Scientist: The target is a bacterial pyrimidine/purine nucleoside phosphorylase: MSDKFDNVSVGKKANVFFDGKCVSHSVFFPDGSRKTVGVILPGSQLTFNVGAPELMEITSGTCDVKIAGEAAFKTYTAGTSFKVAENGSFDIHAKDEVNYVCSFG

The starting binder is a nanobody, numbered sequentially along its chain: QVQLQESGGGLVQAGGSLRLSCAASGRDSSLYITGWFRKAPGKEREFVAAINWNYGDTYYADSVKGRFAFSRDNAKNTVYLQMNSLKPEDTAVYYCVAVKYFIHAVDYEEDYDYWGQGTQVTVSS

Predicted complex (target, then binder):
Amino acid sequence: MSDKFDNVSVGKKANVFFDGKCVSHSVFFPDGSRKTVGVILPGSQLTFNVGAPELMEITSGTCDVKIAGEAAFKTYTAGTSFKVAENGSFDIHAKDEVNYVCSFG
Amino acid sequence: QVQLQESGGGLVQAGGSLRLSCAASGRDSSLYITGWFRKAPGKEREFVAAINWNYGDTYYADSVKGRFAFSRDNAKNTVYLQMNSLKPEDTAVYYCVAVKYFIHAVDYEEDYDYWGQGTQVTVSS
């Protein structure tokens, strides 16, 4: 529930995707793991096709997410999360400014 | 599996140009991102450029912006990296890289599943 990561390195150059609708920074931890911390702009409707499994934690805002293989969109808000299986995909519809943390593996 | 074949490397004088090619082949060779990393003597491997096939977005390391440009030939499943205004510091082995899915950082080499064997670019002063 911390709103900050301690003792990390941050990639200074942003990752910018989907014509600027998704922006993140890579965050590197002492154990060698990596996360990304980012924002999806309001009104964005994006599709992510992933390789390794991912955990998407919503830290701010409201979005509707449909994970491939599930029947319907579900609403996610701050403090909620969803998992995406290896080689999976999800659609995300940001209702407002959505902040997230993505973890891998 | 996807196989990547680079070509177009060589020796060029500073200020000159080269065009690198990366052709993808093999079963199920649809790609999401194709890009280039380079390894210079005494330096760590570094990101050079990438293109997203779905959106057509291009990404460049700051050191090459304005000098390098992507183009592609969808019929040949090939990308080209036009390298202009070459400098001695561009001397490196250039590796074509690719992945079939979204990656959260185009400059994070561990996210790329497919790697070519590399092509040498040497820029003399």

Colleague: All structures and binding changes here are computed predictions, not experimental observations.

Scientist: What does Y59→F + F102→W do to the binder?

Colleague: It is predicted to weaken binding. In the starting design, Y59 in CDR2 hydrogen-bonds to the backbone of target V16. F102 in CDR3 lies against target F17, F18 and F48 and makes a backbone-to-backbone hydrogen bond with N49. The candidate cannot be placed reliably, so either the missing hydroxyl or the larger ring could be responsible.

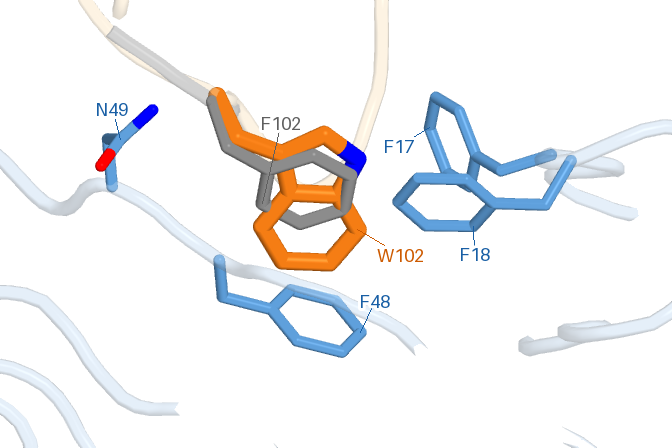
F102→W beside target F17, F18, F48 and N49, with the old side chain gray, the new one orange and target residues blue. These views use one predicted model apiece and draw its polar contacts as dashes; the text goes by what most predictions agree on, which may be fewer bonds.

Scientist: How about N52→T + Y108→I?

Colleague: Predicted affinity decreases sharply, and the binding geometry becomes uncertain. Binder N52 in CDR2 has no lasting contact, whereas Y108 in CDR3 rests on target F28 and R34. Losing that broad aromatic face is a plausible cause, though the pair doesn't isolate it.

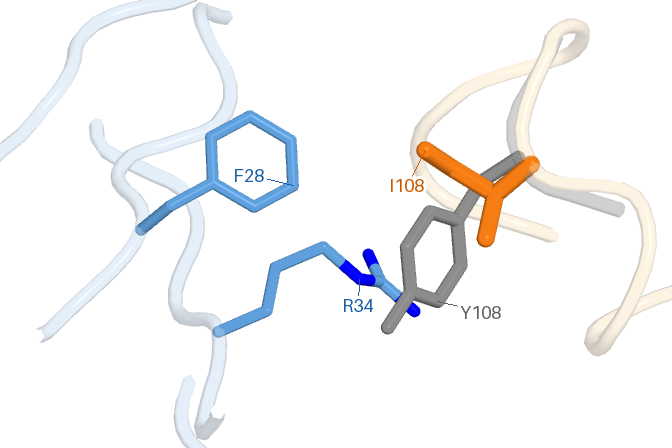
Y108→I with target F28 and R34.

Scientist: And F102→H alone?

Colleague: That is computed to be strongly unfavorable, with no dependable placement. Histidine keeps a flat ring but is smaller and more polar, which probably suits the target's three phenylalanines poorly.

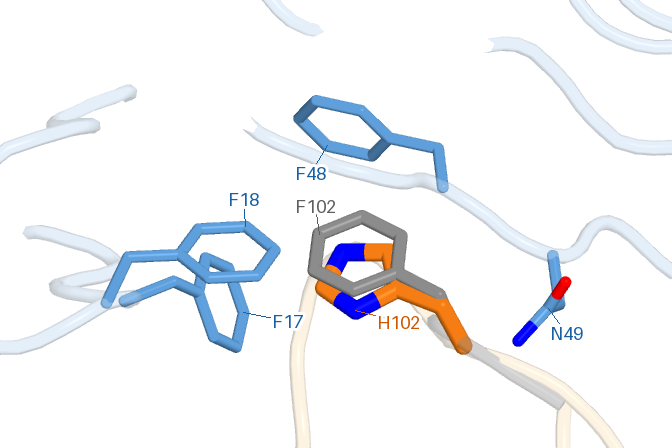
F102→H with target F17, F18, F48 and N49.

Scientist: What happens with A105→T in CDR3?

Colleague: It scores below the incumbent, still the starting design. The alanine only grazes target N15, F17, S26 and R34, while threonine hydrogen-bonds to S26 and R34. Binder D57 also gains a hydrogen bond to the backbone of target F18, but comes near the similarly charged D19. That repulsion, or stripping water from polar groups, might offset the new bonds; the contacts don't settle it.

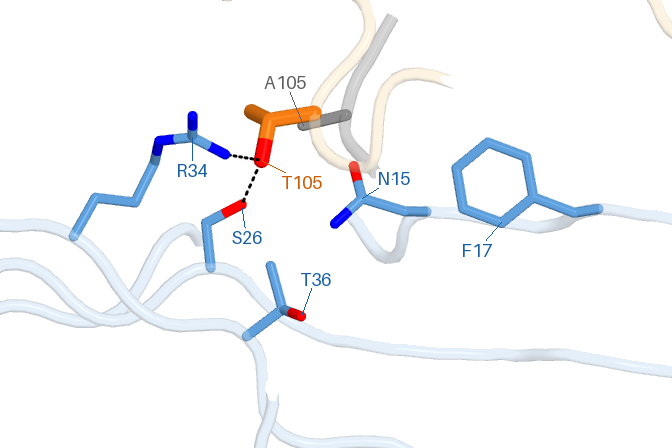
A105→T with target N15, F17, S26, R34 and T36.

Scientist: What about W53→L in CDR2?

Colleague: Predicted affinity increases, and this becomes the incumbent. Neither side chain touches the target consistently, and binder V106 even loses its contact with target F17. The contacts don't explain the gain, which may be an indirect effect on loop shape.

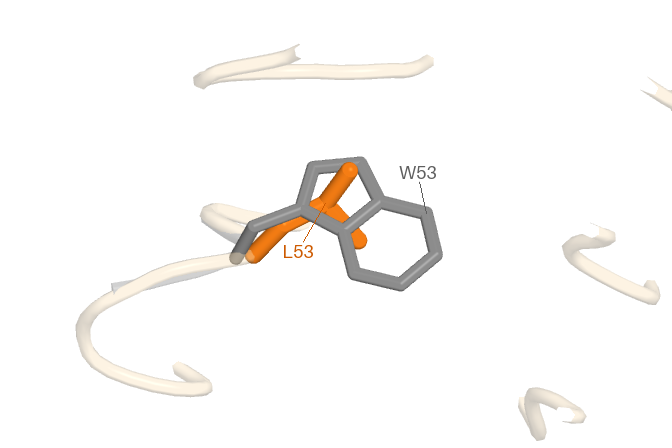
W53→L, with no target residue near enough to draw.

Scientist: With L53 in place, what does Y59→K + Y101→K + Y108→I do?

Colleague: It is expected to be a much weaker binder, and its position is unresolved. Three interface tyrosines go at once: Y59 from target V16 and F17, Y101 in CDR3 from N49, V50 and G51, and Y108 from F28 and R34. Flexible, charged lysines are probably poor substitutes for rings on these largely nonpolar patches, but the blame can't be divided.

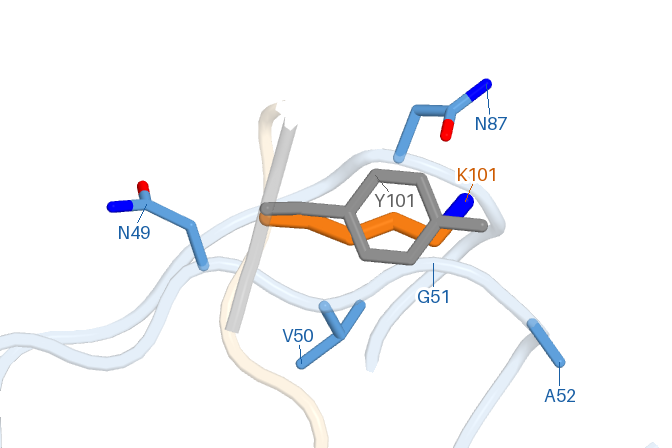
Y101→K with target N49, V50, G51, A52 and N87.

Scientist: And F102→M + D107→Y + D111→E, all in CDR3?

Colleague: The candidate scores far below the incumbent, with no trustworthy complex. Methionine is hydrophobic but offers no ring to the target's phenylalanines. Tyrosine adds bulk where binder D107 just brushes target N15, and glutamate lengthens the side chain that forms a salt bridge with target R34. Any of these could hurt.

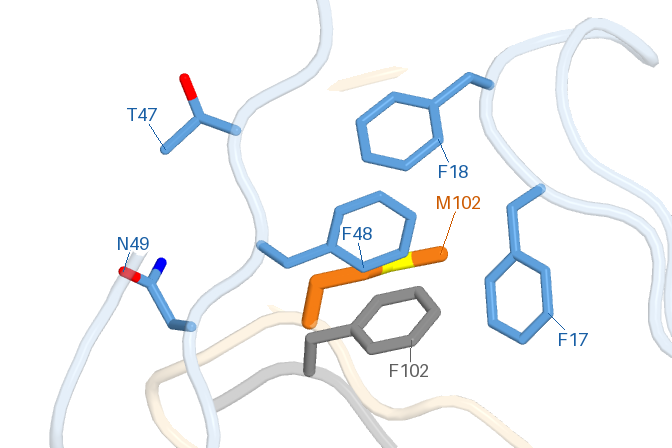
F102→M with target F17, F18, T47, F48 and N49.

Scientist: How does Y59→L + H104→V + D107→V fare?

Colleague: It is predicted to weaken binding greatly, leaving the geometry unclear. Binder H104 in CDR3 sits against target E54, C102 and F104, hydrogen-bonds to E54, and uses its backbone to bond with N15. Valine has neither histidine's reach nor its polar ring. That may matter, but the candidate also loses the ring at 59 and the charge at 107.

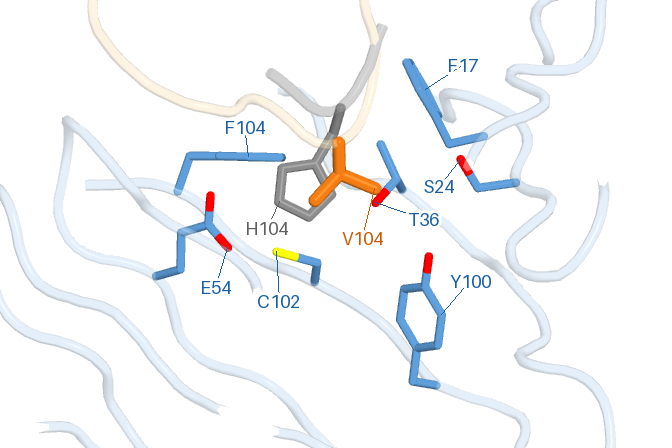
H104→V with target residues including T36, E54, C102 and F104.

Scientist: What about just I103→T?

Colleague: Predicted affinity decreases steeply, and no reliable arrangement emerges. Binder I103 makes only glancing contact with target F17, which hardly explains the loss. It lies between the binder's F102 and H104, so its hydrophobic side chain may support the loop that presents them.

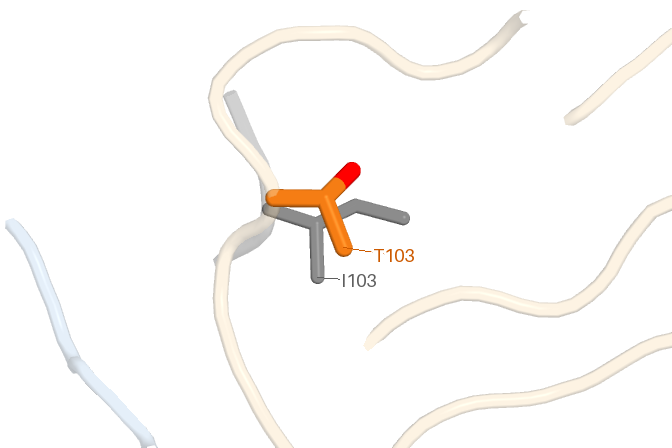
I103→T, with no target residue close enough to show.

Scientist: And A105→V + Y108→P?

Colleague: Together they are computed to be highly unfavorable, and the fit is undetermined. Valine adds branching where alanine skims target N15, F17, S26 and R34. Proline removes the ring on target F28 and R34 and constrains the backbone. Crowding, lost packing or a distorted CDR3 could each contribute.

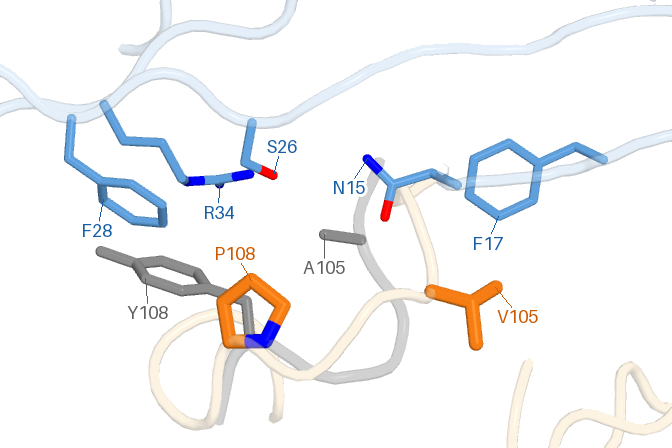
A105→V + Y108→P laid onto the incumbent's pose, with target N15, F17, S26, F28 and R34.

Scientist: What comes of Y55→W + Y101→E?

Colleague: This is expected to be a far weaker binder, with no credible placement. Binder Y55 in CDR2 leans on target F18, where tryptophan may fit differently. Glutamate puts a charge where Y101 covers the uncharged target N49, V50 and G51. Either change could be costly.

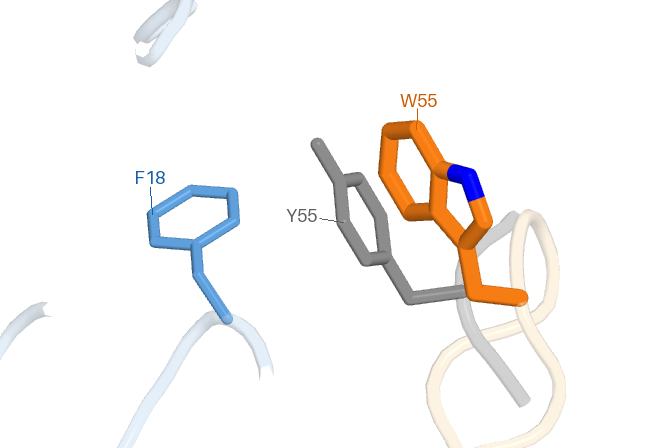
Y55→W laid onto the incumbent's pose, with target F18.

Scientist: And Y101→W by itself?

Colleague: It scores below the incumbent. Tryptophan keeps the contacts with target V50 and G51 but trades N49 for N87. A larger aromatic ring can be accommodated, then, yet tyrosine seems to match this surface better.

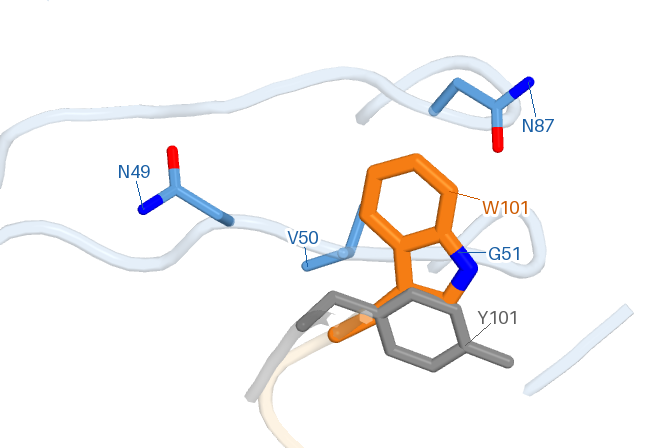
Y101→W with target N49, V50, G51 and N87.

Scientist: What does F102→V do?

Colleague: It is predicted to weaken binding severely, and the complex is poorly defined. Valine is nonpolar but probably too short to span target F17, F18 and F48. Taken with the histidine result, this suggests the site needs both size and hydrophobicity.

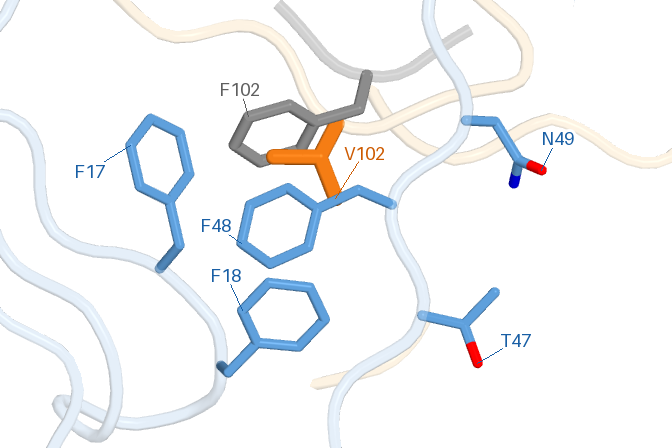
F102→V with target F17, F18, T47, F48 and N49.

Scientist: How about N54→D + Y59→F in CDR2?

Colleague: The pair is computed to be favorable and is carried forward with L53. Binder residue 54 has no persistent contact before or after. F59 gives up the hydrogen bond to target V16 but keeps its ring on F17, and binder Y55 gains contact with target D19. The hydroxyl appears dispensable here, which casts suspicion on F102→W in the first candidate, though neither mutation here can take sole credit.

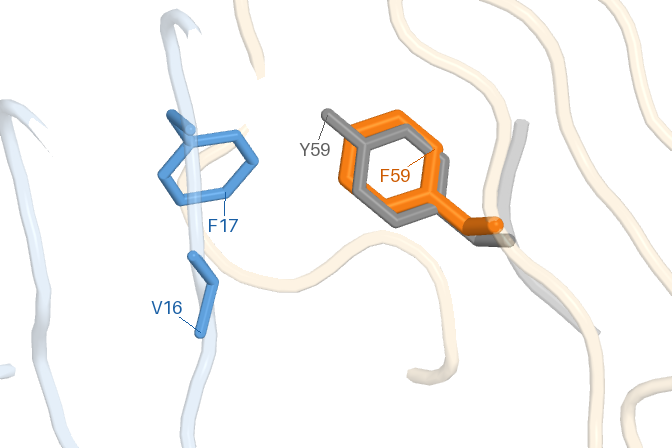
Y59→F with target V16 and F17.

Scientist: What about I33→T + N52→T + D107→N?

Colleague: That is predicted to strengthen binding, so all three join the incumbent. Binder residue 33 in CDR1 remains without steady contact, and 107 still only grazes target N15. T52 now meets target F17, as do binder D57 and V106. Binder F59 gains target V16, while Y108 loses R34. Closer packing around target F17 may explain the gain, though no mutation is isolated. It also makes Y108→I the likelier culprit in the earlier pairing with N52→T.

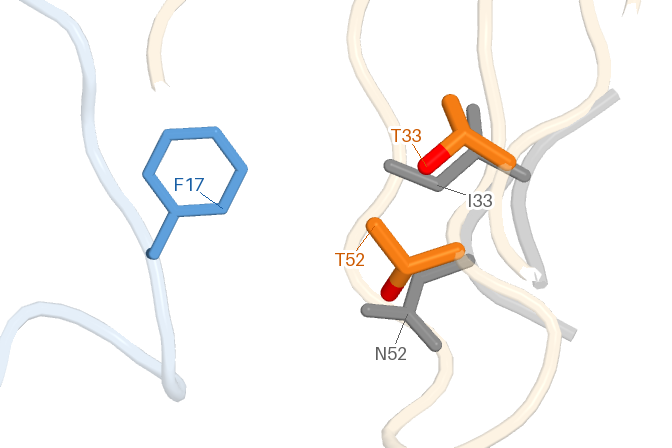
N52→T + I33→T with target F17.

Scientist: And D57→W + F59→L + F102→K?

Colleague: Predicted affinity decreases drastically, with no convincing binding mode. Binder D57 touches target F17 and hydrogen-bonds to the backbone of F18 and D19, and tryptophan cannot mimic its carboxylate. Leucine removes the ring on target V16 and F17, while lysine brings a charge to the phenylalanine cluster. All three could disturb the packing around target F17.

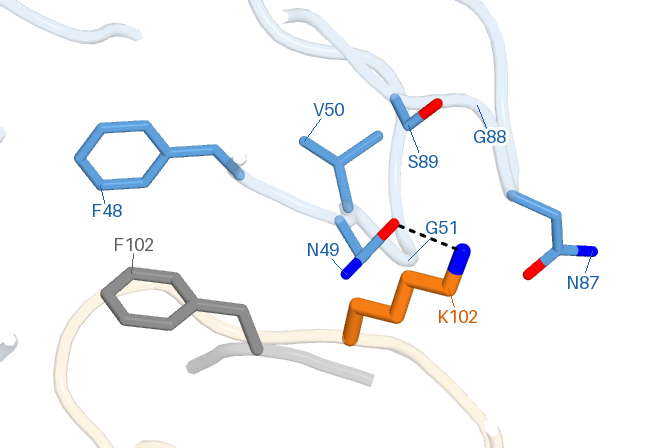
F102→K with target residues including F48, N49, V50 and G51.

Scientist: What happens with F59→R + A105→G + V106→P?

Colleague: The candidate scores well below the incumbent and cannot be positioned with confidence. Arginine puts a charge by target V16 and F17. Glycine loosens CDR3, and proline restricts it just where V106 meets target F17. Altered packing and loop shape are both plausible causes.

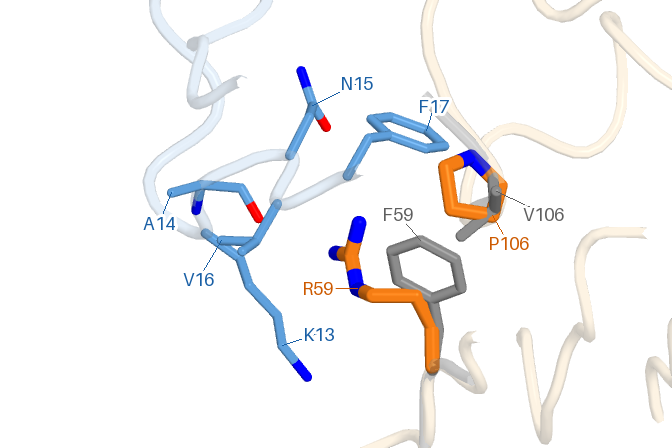
F59→R + V106→P laid onto the incumbent's pose, with target K13, A14, N15, V16 and F17.

Scientist: And Y55→T + Y101→T + E110→N?

Colleague: This is expected to be a much weaker binder. Binder residue 55 loses target F18 and D19, and neutral N110 gives up the glutamate's salt bridge with target R34. T101 keeps target V50 and G51, adding contact with N49 and a hydrogen bond to G51's backbone. Those gains apparently can't make up for two rings and a charge pair.

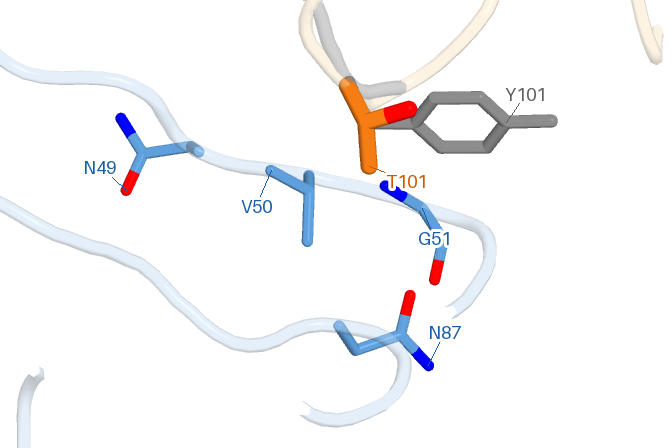
Y101→T with target N49, V50, G51 and N87.

Scientist: Which design comes out best overall?

Colleague: The one carrying I33→T + N52→T + W53→L + N54→D + Y59→F + D107→N. It is expected to be a far stronger binder than the start, and its interface is modelled confidently. Its sequence is: QVQLQESGGGLVQAGGSLRLSCAASGRDSSLYTTGWFRKAPGKEREFVAAITLDYGDTFYADSVKGRFAFSRDNAKNTVYLQMNSLKPEDTAVYYCVAVKYFIHAVNYEEDYDYWGQGTQVTVSS

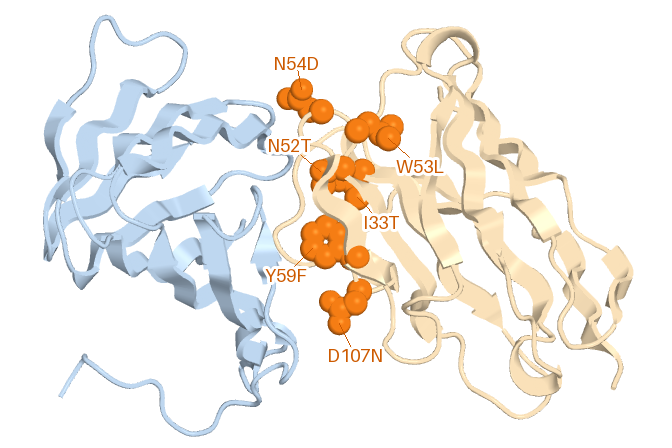
The final complex, with the target pale blue, the binder pale orange and side chains that differ from the start as orange spheres.

Scientist: So what does this target want from a binder?

Colleague: The predictions favor nonpolar packing around target F17 and F18. The binder's F102 is central, supported by aromatic rings at 55 and 59 and by T52, D57 and V106. In CDR3 they favor hydrophobic I103, small A105, tyrosine at 101 against target V50 and G51, and tyrosine at 108 against F28.

Polar contacts complete the modelled interface. Binder H104 bonds with target E54, D57 with the backbone of F18 and D19, and acidic E110 and D111 with R34. In the framework, D62 and the backbone of Y60 engage target K13.

The predictions argue against shrinking the binder's F102, making 103 polar, or enlarging 101 or 105. Less certainly, since these changes come in combinations, they disfavor charges in place of interface rings and prolines at 106 or 108. An extra hydrogen bond doesn't guarantee higher predicted affinity, and the favored mutations mostly refine the edges of the interface while preserving its aromatic core.